The target is a HalOD1 output domain-containing protein from Salinigranum: MADSDRHAVDGEPRQYSRDTTSPCSHAIVSAVATHLDCSPLDLEPLYLRVDPDALDALVDRQTGDTRTLSVSFGFAGCTVDADRHRIHVARDADTTLPDH

The starting binder is a nanobody: QVQLQESGGGLVQAGGSLRLSCAASGSTSGFAYMGWYRQAPGKEREFVAGILYFGNTGYADSVKGRFTISRDNAKNTVYLQMNSLKPEDTAVYYCAVARVFIGYGPDFFGRRGDYWGQGTQVTVSS

The site lies mainly on the target's strands. In the binder's CDR3, Phe101 and Gly103 make backbone hydrogen bonds with target Ser72 and Ser70, while Ile102 rests against target Leu58, Leu69 and Val71. In CDR2, Tyr53 and Phe54 cover the area around target Thr79 and Ala90.

Numbering is sequential along each chain, and residues belong to the binder unless marked as the target's. Each mutant is built on and compared with the template, the best design so far. All structures and binding effects here are computed, not measured.

The mutant p.Ser29Arg + p.Tyr53Gln replaces a serine that grazes target Asp92 and a tyrosine lying on target Thr79 and Ala90. Its predicted effect on binding is strongly unfavorable. No reliable bound structure emerges, so contacts cannot explain the result or separate the changes.

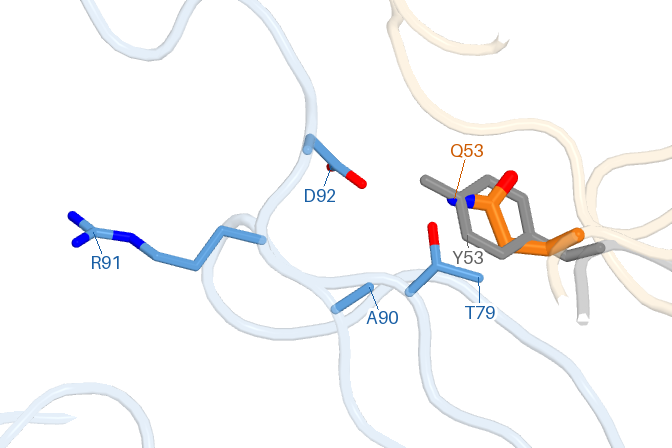
The change p.Tyr53Gln near target Thr79 and Ala90, with the old side chain gray, the new one orange and target residues blue. The close-ups each come from a single predicted structure, whose polar contacts are dashed; a bond that most other predictions lack is treated as absent in the text.

In p.Tyr104His + p.Asp107Ser, the original tyrosine lies along target Arg67, Thr68 and Leu69, and the aspartate brushes that arginine. This mutant is expected to bind less tightly than the template. His104 touches the same stretch, hydrogen-bonding to the target Thr68 backbone, but Ser107 has no lasting contact. Removing a negative charge near target Arg67 may be the cost.

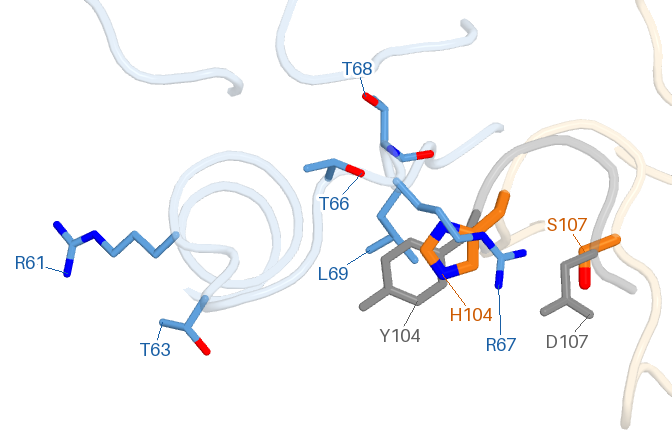
The changes p.Tyr104His + p.Asp107Ser with target Arg67, Thr68 and Leu69.

The pair p.Gly30Ser + p.Arg99Leu alters two marginal contacts: Gly30 with target Thr79 and Asp92, and Arg99 with target Ser72 through Gly74. In predicted binding it is an improvement, and it becomes the template. Ser30 hydrogen-bonds to target Thr79 and Ser29 to target Arg49, while Leu99 stays peripheral. A small polar residue plausibly fits position 30, though neither change is isolated.

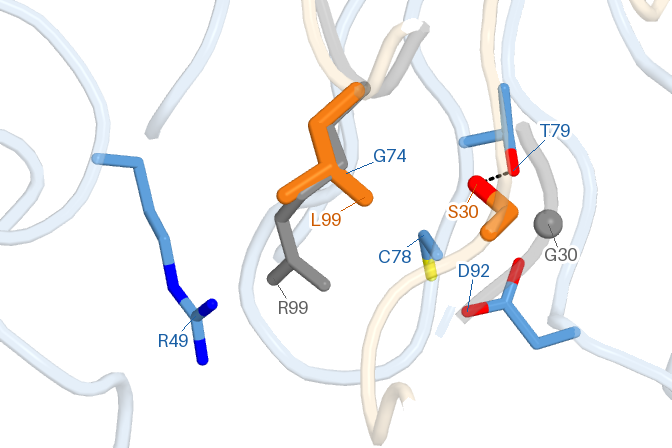
The changes p.Gly30Ser + p.Arg99Leu with target Arg49, Gly74 and Thr79.

The change p.Tyr53Ser removes the ring resting on target Thr79. Grafting it onto the template loosens the modelled grip. Ser53 still touches that threonine, and Ser30 gains a hydrogen bond to target Asp92, but serine probably buries too little surface to replace a ring.

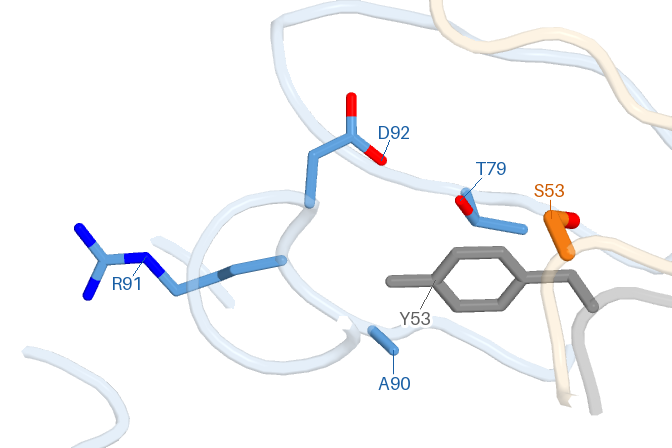
The change p.Tyr53Ser beside target Thr79 and Ala90.

In p.Gly103Arg + p.Arg111Ala, the glycine pairs with the target Ser70 backbone and the outgoing arginine has no stable partner. The predicted consequence for complex formation is a gain, and both changes carry forward. Arg103 keeps the pairing, adding another hydrogen bond to target Ser70 and a salt bridge to target Asp81. Val100 now meets target Phe73, and Gly105 pairs with the target Thr68 backbone. The salt bridge and longer pairing likely help, although Ala111 may contribute.

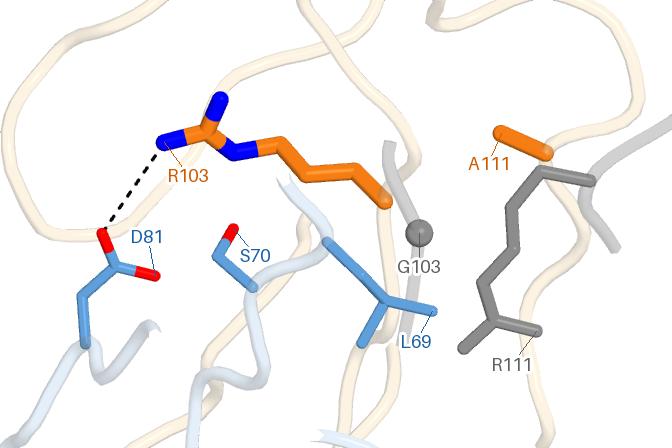
The changes p.Gly103Arg + p.Arg111Ala with target Ser70 and Asp81.

The mutant p.Ser29Gln + p.Val100Met lengthens a serine hydrogen-bonded to target Arg49 and a valine against target Val50 and Phe73. It has essentially no predicted effect, so the template stays. Both new residues keep those partners. Elsewhere Arg103 loses its salt bridge while Tyr53 regains target Ala90, shifts that may offset each other.

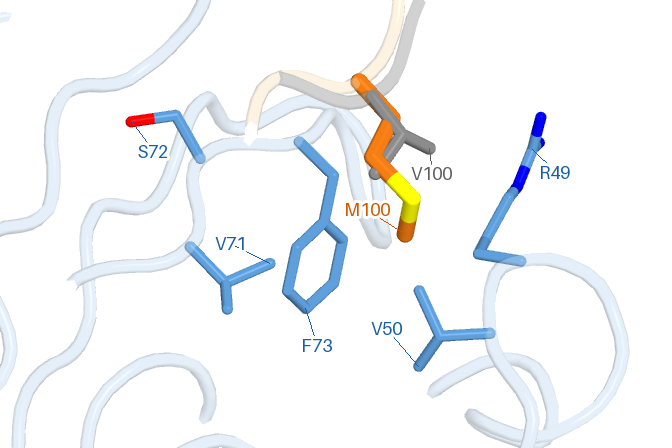
The change p.Val100Met beside target Val50 and Phe73.

In p.Phe101Tyr + p.Tyr104Asp, Phe101 starts paired with the target Ser72 backbone, and Tyr104 against target Arg67 and Leu69. By prediction, the mutant may well bind as tightly as the template. Tyr101 keeps the pairing, which needs no particular side chain. Asp104 forms a salt bridge with target Arg67, perhaps compensating for the lost ring.

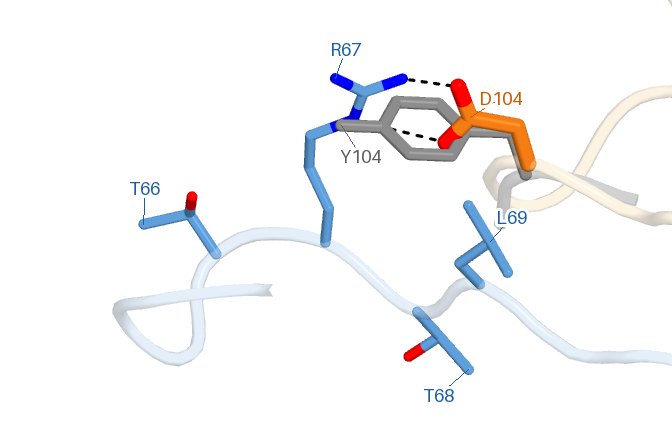
The change p.Tyr104Asp beside target Arg67 and Leu69.

The change p.Thr28Gly removes a side chain that only skims target Arg49. In computed binding it is neither a gain nor a loss. Gly28 makes no persistent contact, suggesting that the threonine contributes little.

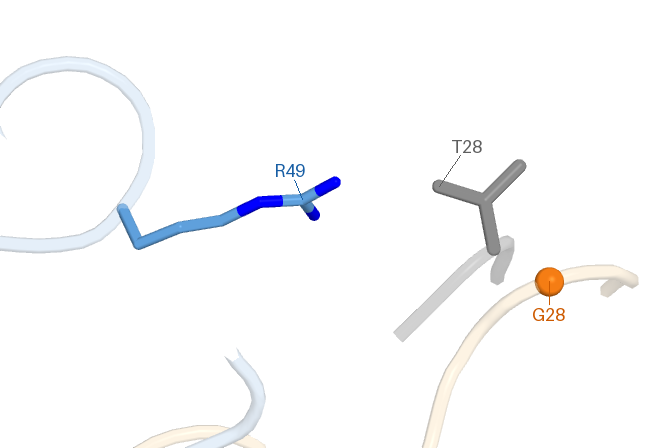
The change p.Thr28Gly near target Arg49.

The pair p.Ser29Asn + p.Phe101Ile replaces residues hydrogen-bonded to target Arg49 and the target Ser72 backbone, respectively. Adding it to the template leaves the predicted grip about the same. Asn29 loses its bond, whereas Ile101 keeps the backbone pairing, so the ring at 101 appears dispensable.

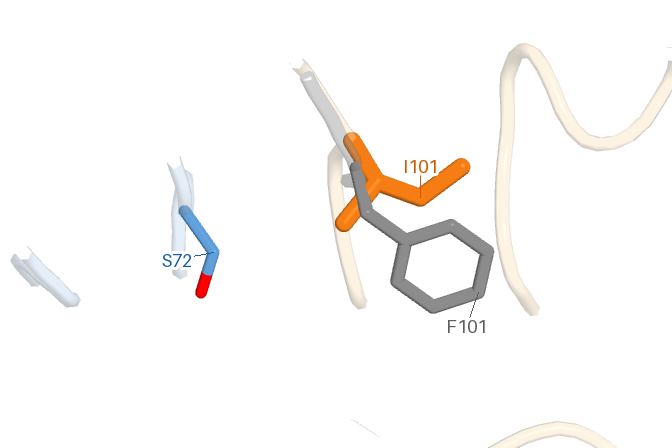
The change p.Phe101Ile beside target Ser72.

In p.Leu99Glu + p.Pro106Val, the leucine lightly touches target Ser72 through Gly74, and the proline just reaches target Arg67. The model shows no real difference in complex formation. Glu99 remains marginal and Val106 has no steady partner, which probably explains why even a new charge is tolerated.

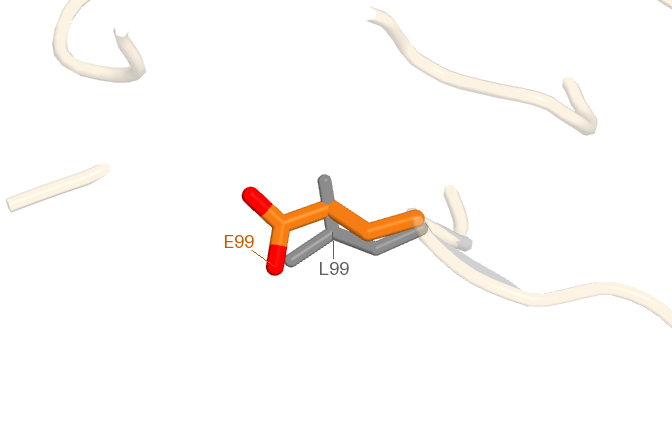
The change p.Leu99Glu, with no target residue close enough to draw.

The mutant p.Ser30Ala + p.Pro106Leu removes the hydroxyl bonded to target Thr79 and the proline grazing target Arg67. The predicted effect is negligible. Ala30 only brushes target Thr79 and Asp92, and Leu106 holds no contact. The Ser30 hydrogen bond therefore seems inessential.

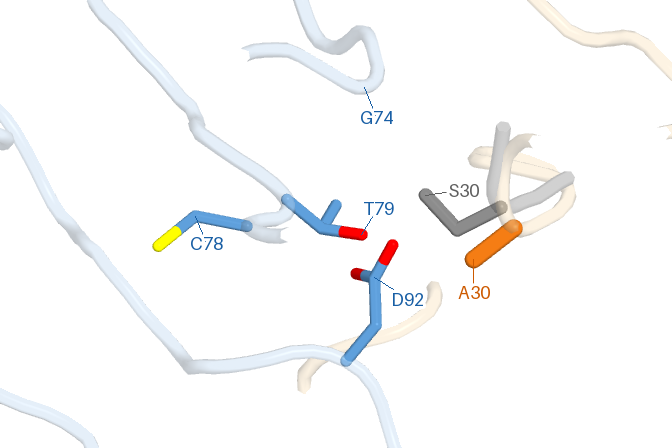
The change p.Ser30Ala near target Thr79 and Asp92.

With p.Ser29Phe + p.Val100Phe, rings replace the serine bonded to target Arg49 and the valine on target Val50 and Phe73. This mutant is expected to bind about as tightly as the template. Phe29 leans on the arginine, and Phe100 adds target Val71 to its neighbors. That hydrophobic patch apparently accepts extra bulk without rewarding it.

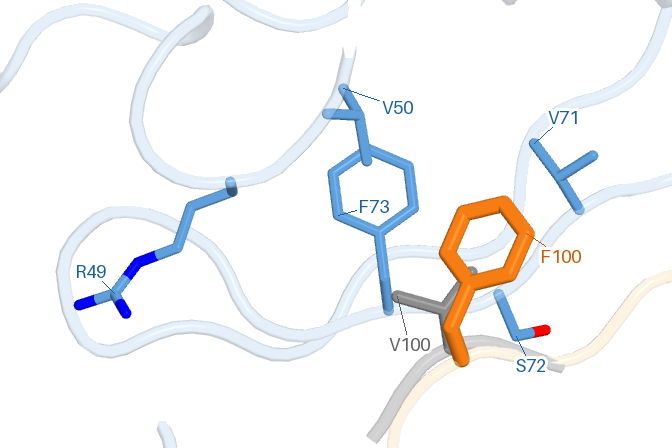
The change p.Val100Phe beside target Val50, Val71 and Phe73.

The change p.Ser30Lys puts a long, positive side chain in place of the serine bonded to target Thr79. In predicted binding it is a step backward. Lys30 lies against target Asp92 without forming a salt bridge, and Arg103 loses its bridge to target Asp81. Since alanine is tolerated, size or charge is a likelier cause than the missing hydroxyl.

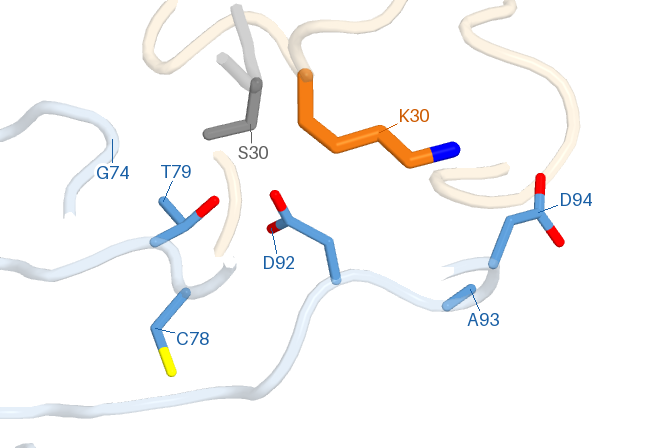
The change p.Ser30Lys near target Thr79 and Asp92.

In p.Phe54Thr + p.Tyr104Ser, two rings go: Phe54 spans target Thr79 through Asp81 and His88 through Ala90, and Tyr104 covers target Arg67 and Leu69. Grafting on the pair leaves the modelled grip roughly unchanged. Thr54 retains only target His88, and Ser104 hardly makes contact. New packing may compensate, with Leu52 on target Asp81 and Tyr53 on target Ala90 and Asp92.

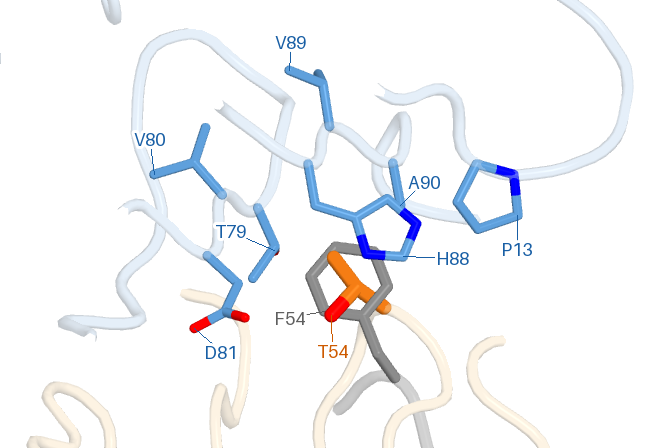
The change p.Phe54Thr near target Asp81, His88 and Ala90.

The change p.Phe54Arg replaces that same broadly packed ring with a charged side chain. It makes no appreciable difference to predicted complex formation. Arg54 touches target His88 and forms a salt bridge with target Asp81, a benefit perhaps cancelled by lost packing and repulsion from nearby target Arg86.

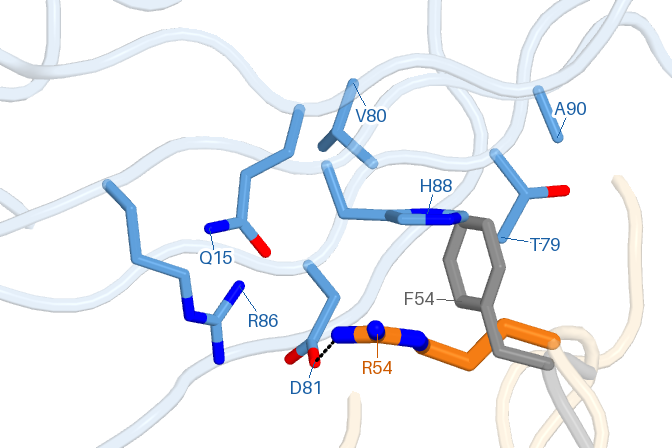
The change p.Phe54Arg beside target Asp81, Arg86 and His88.

In p.Tyr53Asp, the outgoing tyrosine rests on target Thr79 and, in this template, hydrogen-bonds to the target Ala93 backbone. The predicted effect is unfavorable. Asp53 bonds to target Thr79 while Ser30 loses that bond, and its charge sits near target Asp92. Repulsion may contribute, but serine also does poorly here, pointing to loss of the ring.

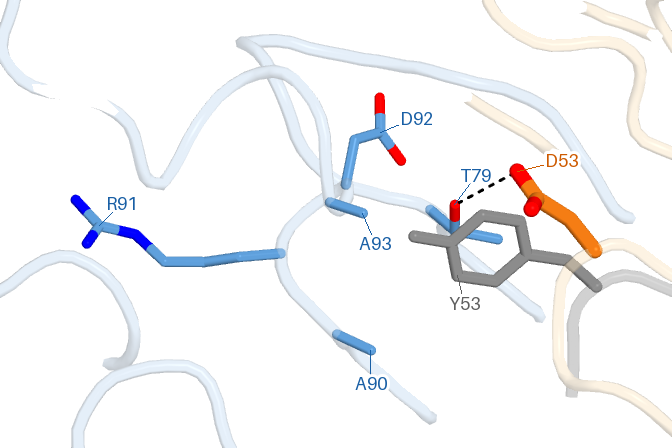
The change p.Tyr53Asp near target Thr79, Asp92 and Ala93.

The change p.Pro106Asp replaces the proline at the fringe of target Arg67. Taken alone, it is predicted to bind more tightly than the template, and it is kept. Asp106 has no stable contact, but Arg103 now nestles against target Ser70 and hydrogen-bonds to target Ser72. The contacts do not fully explain this result. Mutants carrying valine or leucine here show no gain, so negative charge near target Arg67 may matter more than removing proline.

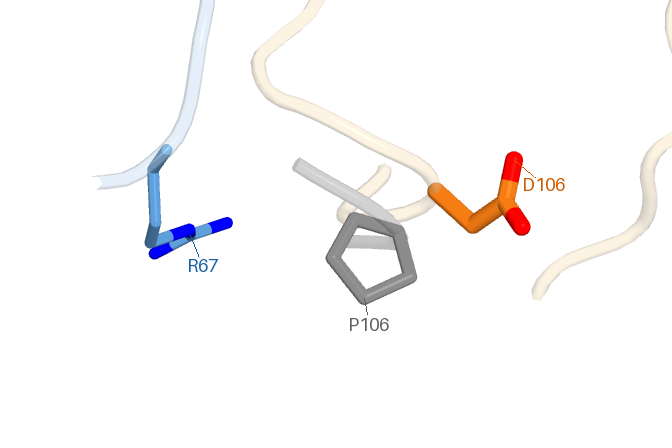
The change p.Pro106Asp near target Arg67.

In p.Ser29Asn + p.Ser30Tyr, Ser29 starts against target Gly74 and Ser30 bonded to target Thr79. In computed binding the pair is a step backward from the template. Asn29 loses contact, while Tyr30 lies on target Gly74 and Gly77, bonding to the latter's backbone. Tyr53 loses its bond to target Ala93 and Phe54 leaves target Val80, suggesting that bulk at 30 disturbs CDR2.

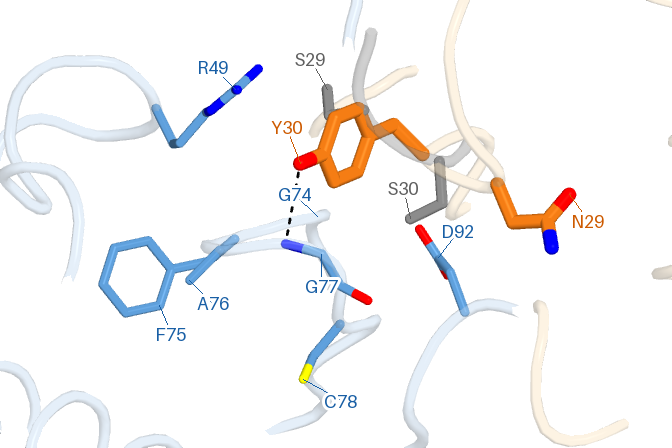
The changes p.Ser29Asn + p.Ser30Tyr with target Arg49, Gly74 and Gly77.

The best design overall, predicted to bind far better than the start, is p.Gly30Ser + p.Arg99Leu + p.Gly103Arg + p.Pro106Asp + p.Arg111Ala: QVQLQESGGGLVQAGGSLRLSCAASGSTSSFAYMGWYRQAPGKEREFVAGILYFGNTGYADSVKGRFTISRDNAKNTVYLQMNSLKPEDTAVYYCAVALVFIRYGDDFFGARGDYWGQGTQVTVSS

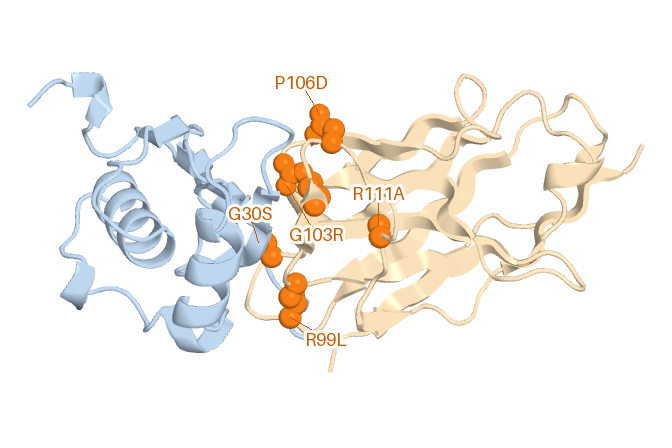
The final complex, with the target pale blue, the binder pale orange and side chains that differ from the start as orange spheres.

The predictions favor a binder whose CDR3 backbone at 101, 103 and 105 pairs with target Ser72, Ser70 and Thr68. Alongside it, hydrophobic side chains sit at 100, on target Val50 and Phe73, and at 102, which is never varied. The favored charges complement the target's: Arg103 reaches target Asp81, and aspartates occupy 106 and 107, the latter forming a salt bridge with target Arg67. Around target Thr79, the preference is for tyrosine at 53 and a small residue, serine or alanine, at 30.

Positions 28, 29, 54, 99, 101 and 104 tolerate alternatives, though mostly in paired changes. The predictions argue against replacing Tyr53 with smaller polar residues, placing bulky residues at 30 and, less certainly, removing the charge at 107.